User: The starting design is a nanobody against a cytochrome b5 heme-binding domain-containing protein from flowering plants (Mesangiospermae). How does it sit?

Target: MELKLTPQQLLVYNGSDRSKPLYVALKGCIYDVTKSVLLYGLGGSYNMFAGKDASRALAKMSKNVSDITSSLVGLSKKEISVLNDWEKKFQAKYPIVGRVV

Starting nanobody: EVQLAESGGGLVEPGGSLRLSCAASGRISSFNLIGWGRQAPGKQRELVATISSRGKLTYVDSVKGRFTISRDNAKNTVYLQMNSLKPEDTAVYYCNADLSRFAGPDRESWGQGTQVTVSS

Expert: Binder Leu33, Leu47, Asn96 and Asp98 gather around a hydrophobic helical stretch of the target, Val37 to Leu39. In the binder's CDR3 loop, Asp106 and Glu108 form salt bridges with target Lys93. Numbering runs sequentially along each chain, following no antibody scheme. All structures, gains, losses and ties here are computed estimates, not measurements.

User: Would the binder variant p.Asp98Ile outcompete the starting design?

Expert: Binder Asp98 touches target Leu38 and Leu39 and hydrogen-bonds to Ser45. The two designs look evenly matched in the predictions, so the start remains the working design. Isoleucine keeps only the Leu39 contact, but the pose shifts, and new contacts such as binder Phe102 with target Leu58 may compensate.

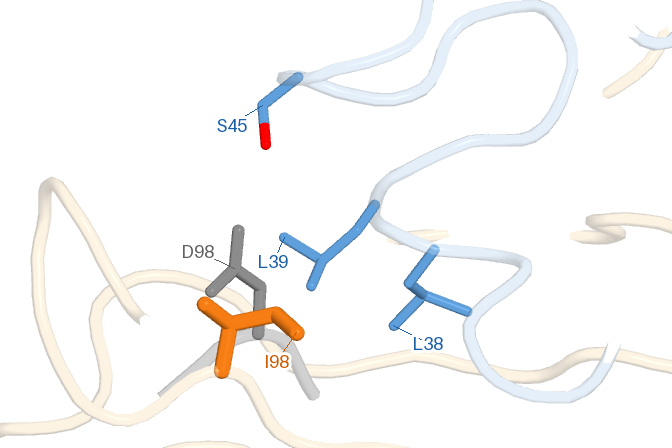
The p.Asp98Ile site, with the old side chain gray, the new one orange, and target Leu38, Leu39 and Ser45 blue. In every panel, a dashed line is a polar contact in that particular model; only those that persist from model to model count as bonds in the text.

User: Is p.Leu33Asn with p.Arg101Asn likely to gain or lose affinity?

Expert: Binder Leu33, in CDR1, rests on target Leu38, while Arg101, in CDR3, has no steady partner. The pair is predicted to lose affinity. No reliable pose emerges, and neither mutation can be blamed individually.

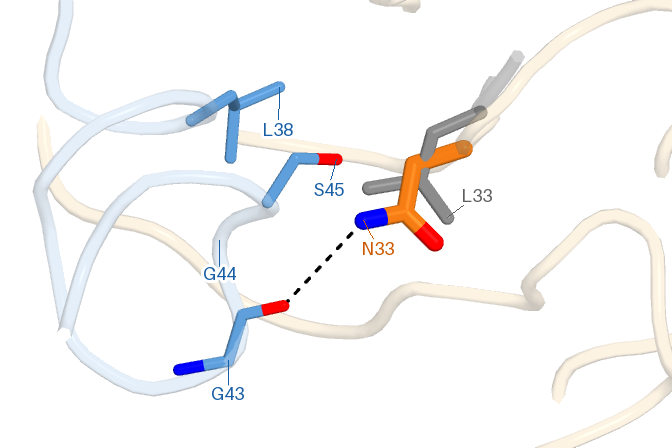
The p.Leu33Asn site with target Leu38, Gly43, Gly44 and Ser45.

User: Does p.Glu108Gly weaken predicted binding?

Expert: Binder Glu108 pairs with target Lys93, hydrogen-bonds to Ser36 and touches Leu39. Yes, predicted binding weakens. The pose is uncertain, but glycine offers neither charge nor bulk and may also loosen the loop.

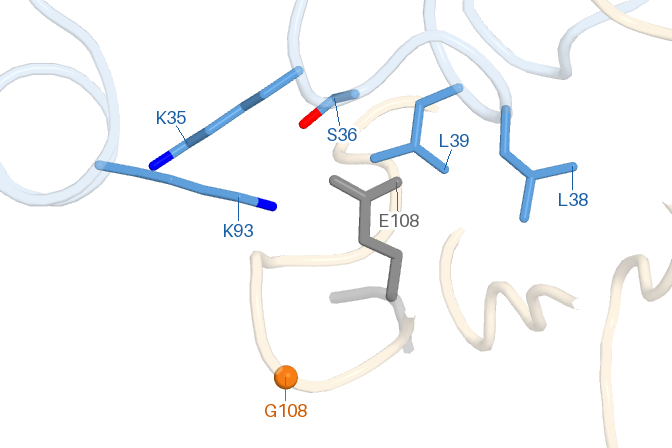
The p.Glu108Gly variant laid onto the earlier pose, with target Ser36, Leu39 and Lys93.

User: What's the verdict on p.Asp106Lys?

Expert: Binder Asp106 lies against target Trp86, hydrogen-bonds to Tyr94 and forms a salt bridge with Lys93. The verdict is unfavourable, with far weaker predicted binding. There is no dependable pose, though swapping an attractive charge for a repulsive one beside Lys93 is a likely cause.

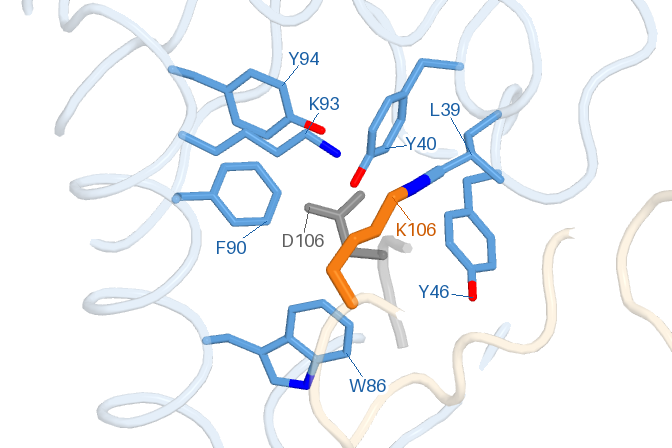
The p.Asp106Lys site with target Trp86, Lys93 and Tyr94.

User: Is p.Asn96Tyr with p.Asp106Ile harmful or helpful to the complex?

Expert: Binder Asn96, in CDR3, touches target Leu38, and binder Asp106 holds target Lys93 and Tyr94. The combination is predicted to be very harmful, and its pose is unresolved. Losing the acid could explain this, as could crowding by tyrosine.

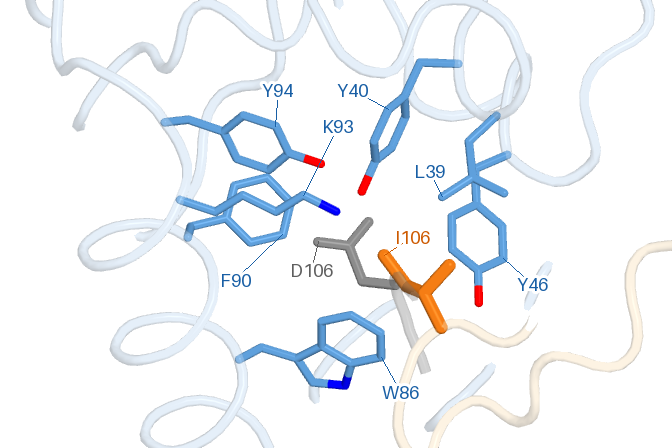
The p.Asp106Ile site with target Trp86, Lys93 and Tyr94.

User: Would p.Asn96Val outcompete the working design?

Expert: Binder Asn96 has only target Leu38 as a partner. Plausibly not, as the predictions are about level, and asparagine stays. Valine is similar in size and touches the same leucine, suggesting that this contact needs no amide.

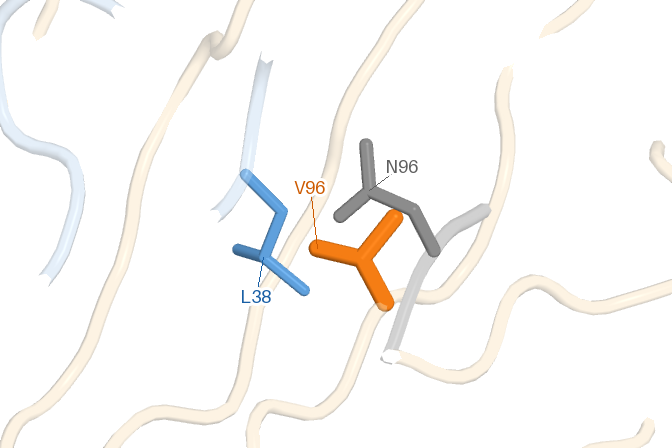
The p.Asn96Val site with target Leu38.

User: Assess whether p.Arg101Ser is likely to gain or lose affinity.

Expert: Binder Arg101 has no lasting contact with the target. A gain is predicted, and Ser101 enters the working design. Serine only grazes target Tyr46, but binder Leu47, Thr50 and Thr58 now reach target Gly43, while some contacts with target Trp86 and Ser36 lapse. The benefit may be indirect, with removal of a long, charged side chain letting the binder settle differently.

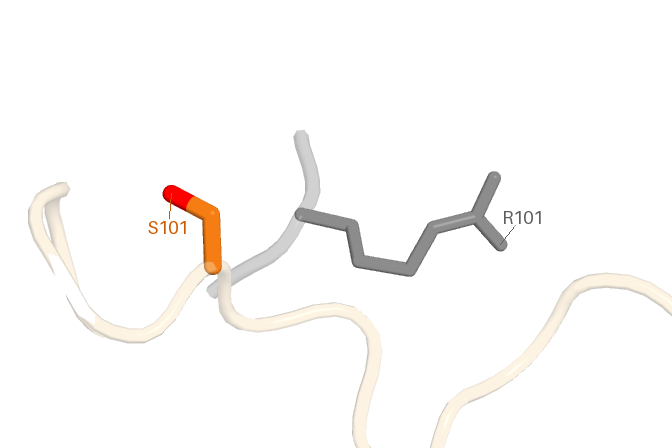
The p.Arg101Ser site, with no target residue near enough to draw.

User: Does p.Pro105Phe weaken modelled binding?

Expert: Binder Pro105, in CDR3, now has no steady partner. Yes, modelled binding weakens. Phenylalanine reaches target Tyr46, Leu58, Met61, Lys63 and Trp86, but binder Phe102 leaves that tryptophan, and binder Thr50 and Gly104 lose hydrogen bonds. Fitting the ring here may cost more than it returns.

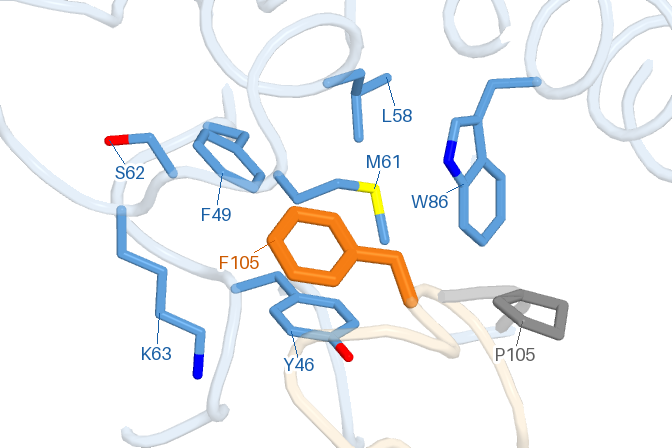
The p.Pro105Phe site, old binder laid onto the new pose, with target Tyr46, Leu58, Met61 and Trp86.

User: What's the verdict on p.Glu108Thr?

Expert: Binder Glu108 now touches target Leu38 and Leu39 and still pairs with Lys93. Unfavourable, with weaker predicted binding. No trustworthy pose results, but threonine and glycine both lose here, which points to a need for glutamate's charge or reach.

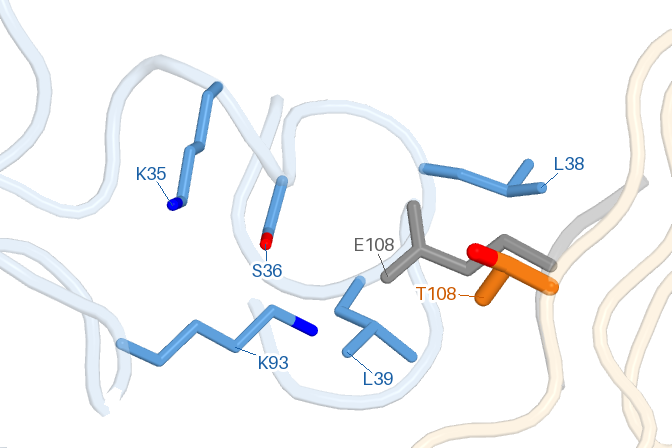
The p.Glu108Thr site with target Leu38, Leu39 and Lys93.

User: Is p.Asp106Thr harmful or helpful?

Expert: In the working design, Asp106 touches target Leu39 and bridges Lys89 and Lys93. The mutation is computed to be very harmful, leaving no clear pose. Since even a small, neutral, polar replacement fares badly, the negative charge probably matters.

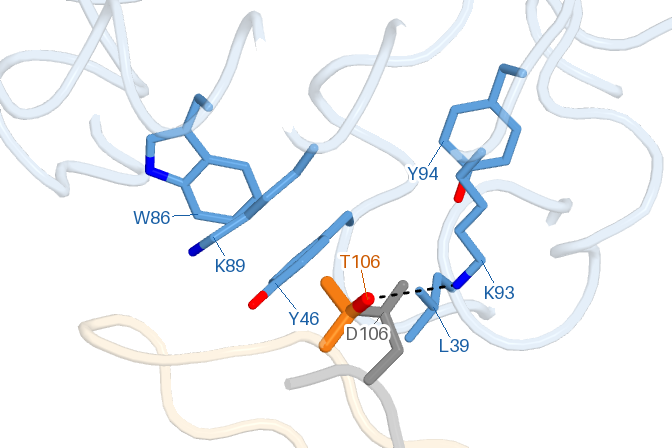
The p.Asp106Thr site with target Leu39, Lys89 and Lys93.

User: Would p.Thr50Ile outcompete the working design?

Expert: Binder Thr50, in CDR2, hydrogen-bonds to the backbone of target Gly43. No, the variant is predicted to lose by a wide margin. Its placement is uncertain, but isoleucine lacks the hydroxyl for a bond that this particular arrangement may rely on.

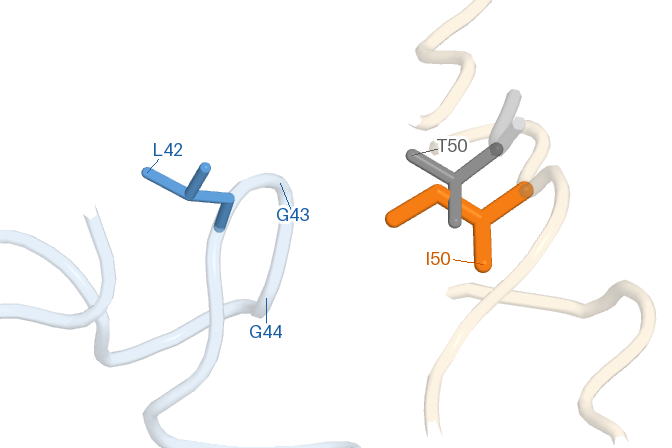
The p.Thr50Ile site with target Leu42, Gly43 and Gly44.

User: Is p.Ala97Pro likely to gain or lose affinity?

Expert: Binder Ala97, early in CDR3, just brushes target Leu38. A large loss is predicted, with no reliable pose. So slight a contact hardly explains it; proline may instead distort the backbone at the loop's base.

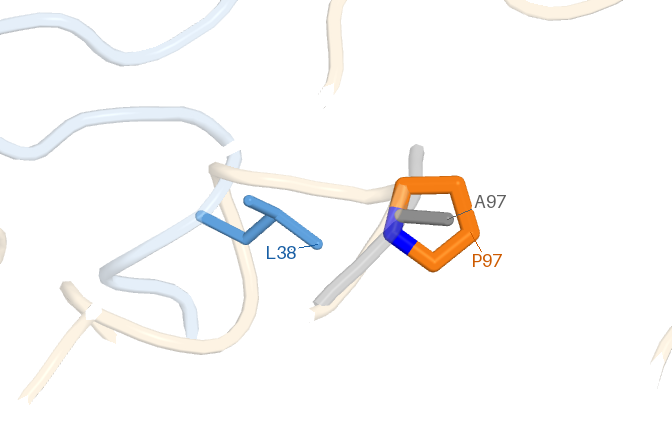
The p.Ala97Pro variant laid onto the earlier pose, with target Leu38.

User: Does p.Leu99Val with p.Pro105Phe weaken predicted binding?

Expert: Neither CDR3 residue steadily touches the target in the working design. Yes, the pair is predicted to bind more weakly. Binder Val99 finds no partner, while Phe105 again enters the patch around target Tyr46, Leu58 and Trp86. The pose shifts and binder Thr50 and Thr58 leave target Gly43, possibly outweighing the new packing.

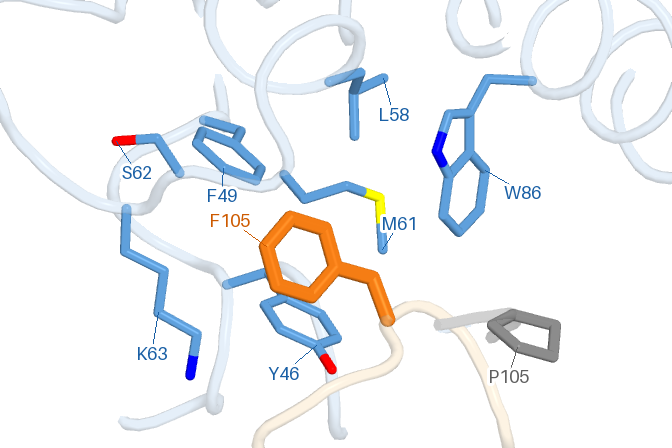
The p.Pro105Phe site, old binder laid onto the new pose, with target Tyr46, Phe49, Leu58 and Trp86.

User: What's the verdict on p.Leu33Asn with p.Pro105Phe?

Expert: Binder Leu33 now rests on target Gly44, and binder Pro105 lacks a steady contact. Favourable: predicted binding improves, and both mutations join Ser101 in the working design. Asn33 hydrogen-bonds to target Ser45. Phe105 lies against target Asp85, Trp86 and Lys89, with a backbone hydrogen bond to Tyr46, while binder Thr50 gives up its bond to target Gly43.

Phe105 alone loses, as does Asn33 alongside Asn101, so the benefit seems to depend on the combination. Asn33 may support a pose that gives the ring a better seat on the helix.

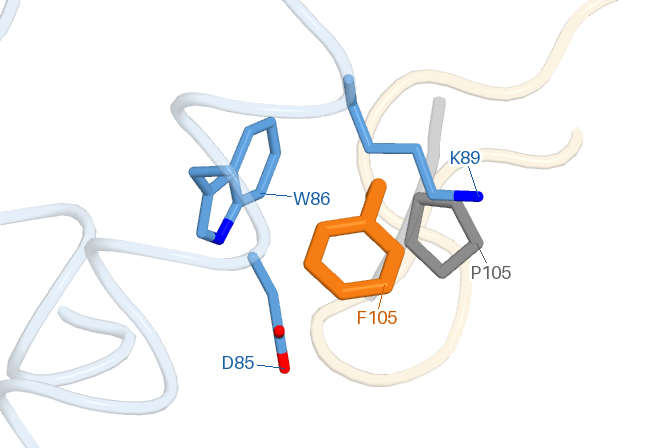
The p.Pro105Phe site, old binder laid onto the new pose, with target Asp85, Trp86 and Lys89.

User: Is p.Leu99Val alone harmful or helpful now?

Expert: Binder Leu99 has no steady target contact. The prediction is that the mutation is very harmful. Valine has no such contact either, yet binder Asn32 and Asn33 lose their hydrogen bonds to target Ser45. Leucine may help shape the binding loops from within.

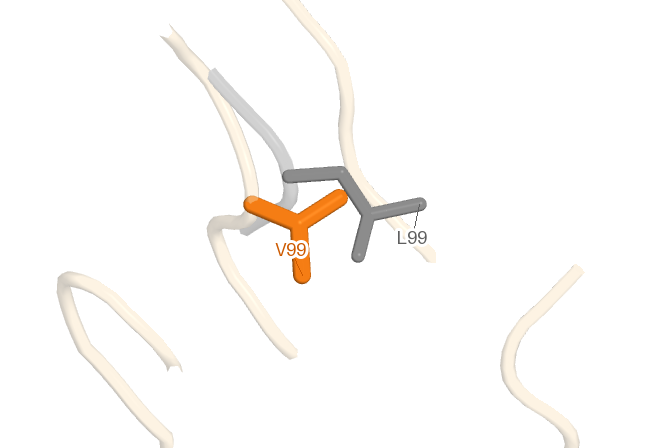
The p.Leu99Val site, with no target residue near enough to draw.

User: Would p.Phe102Leu outcompete the working design?

Expert: Binder Phe102, in CDR3, lies against target Met61 and Ser62. Plausibly not; they are predicted to be evenly matched, so phenylalanine stays. Leucine keeps both contacts and adds target Tyr46 and Lys63, while binder Asn33 loses its bond to target Ser45. An aromatic ring appears optional here.

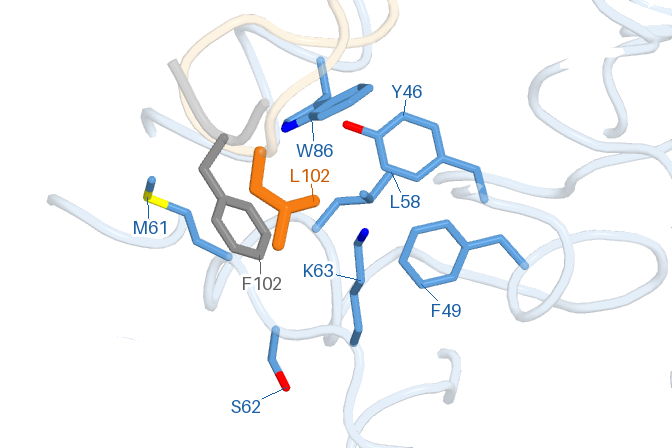
The p.Phe102Leu site with target Tyr46, Met61, Ser62 and Lys63.

User: Assess whether p.Thr50Ile is likely to gain or lose affinity in this working design.

Expert: Binder Thr50 now only skims target Leu38. A gain is predicted, and Ile50 is carried forward. It nestles against target Leu38 and Gly43, binder Leu47 and Thr58 reach target Leu42, and binder Asn33 switches its hydrogen bond from target Ser45 to the Gly43 backbone. The contrast with the earlier variant probably arises because threonine's hydrogen bond is already gone, so hydrophobic bulk comes at little cost.

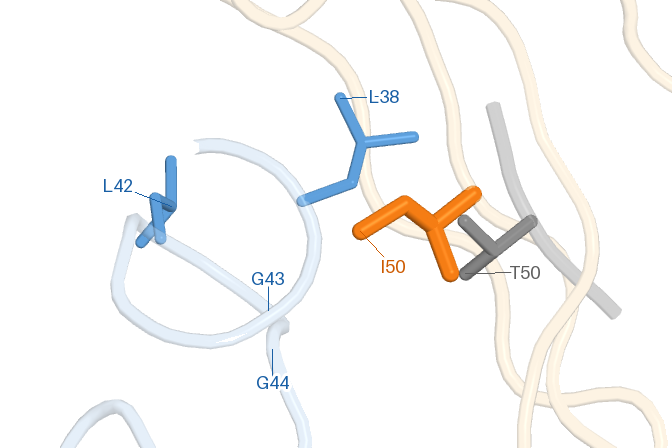
The p.Thr50Ile site with target Leu38, Leu42, Gly43 and Gly44.

User: Does p.Ile34Met with p.Asp98Ser weaken computed binding?

Expert: Binder Ile34, in CDR1, has no steady partner, while Asp98 touches target Leu39 and hydrogen-bonds to Ser45. Yes, computed binding is far weaker. Neither new residue holds the target, the pose shifts, and contacts with target Leu42 and Gly43 are lost. Binder Arg38 also nears target Arg18, which may repel it. Either mutation could be responsible, especially as isoleucine at 98 is tolerated in the starting design.

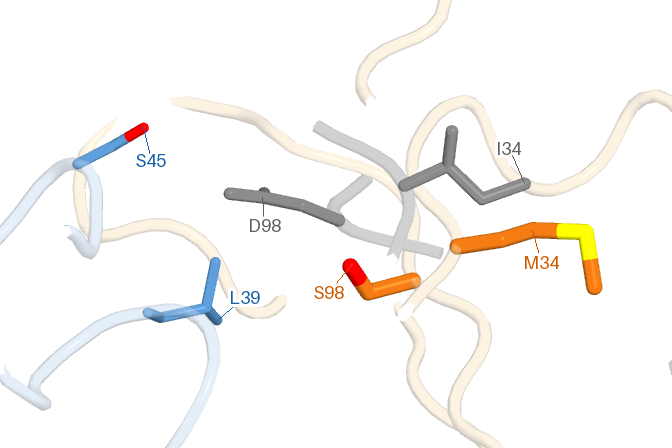
The p.Asp98Ser and p.Ile34Met sites with target Leu39 and Ser45.

User: What's the verdict on p.Asn33Arg with p.Asn96Ser?

Expert: Binder Asn33 bonds to the backbone of target Gly43, and binder Asn96 touches target Leu38. Unfavourable, with far weaker predicted binding. Arg33 hydrogen-bonds to the backbones of both target residues, but binder Ile50 loses contact with them, and Ser96 scarcely reaches Leu38. Arginine may crowd out its neighbour, or serine may be too small; the effects cannot be separated.

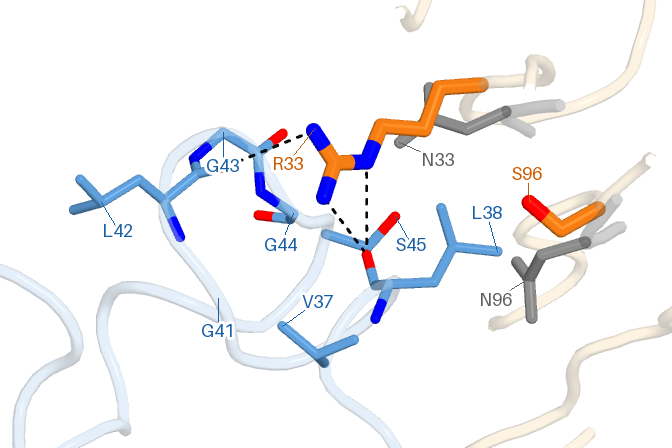
The p.Asn33Arg and p.Asn96Ser sites with target Leu38, Leu42, Gly43 and Gly44.

User: Which design is best overall?

Expert: It carries p.Leu33Asn, p.Thr50Ile, p.Arg101Ser and p.Pro105Phe, and is predicted to bind far better than the start, with a confidently modelled interface.

Its sequence: EVQLAESGGGLVEPGGSLRLSCAASGRISSFNNIGWGRQAPGKQRELVAIISSRGKLTYVDSVKGRFTISRDNAKNTVYLQMNSLKPEDTAVYYCNADLSSFAGFDRESWGQGTQVTVSS

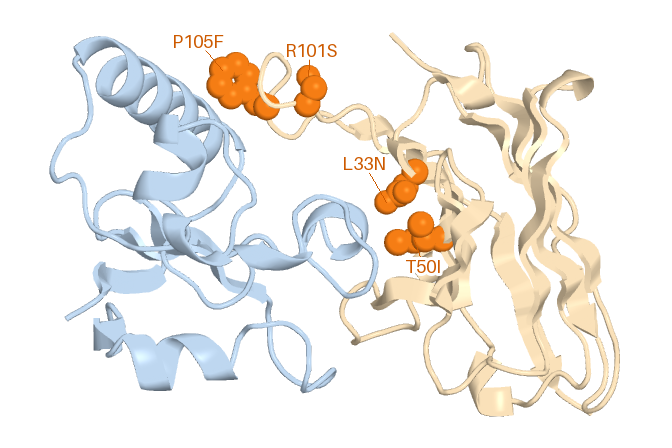
The whole final complex, target pale blue and binder pale orange, with side chains that differ from the start as orange spheres.

User: What does this target want from a binder?

Expert: The predictions favour acidic side chains at binder positions 106 and 108, facing target Lys93. Asp106 looks especially important, and in the best design it also hydrogen-bonds to target Tyr40 and Tyr94.

Along target Leu38 to Ser45, they favour hydrophobic packing from binder Leu47 and Ile50, beside hydrogen bonds from Asn33 and Asp98, with a modest side chain such as asparagine or valine at 96. In CDR3 they favour a small serine at 101 near target Tyr46, phenylalanine or leucine at 102 against target Met61, and phenylalanine at 105 against target Trp86. Context matters: Phe105 is favoured only alongside Asn33, and Ile50 only once both are present.

The predictions argue against removing either acid facing Lys93, putting proline at binder position 97, or shortening binder Leu99, even though those last two positions have little direct contact. They also disfavour pairing Met34 with Ser98, or Arg33 with Ser96, in the binder. A larger side chain's new contacts seem worth having only when they outweigh those its neighbours lose.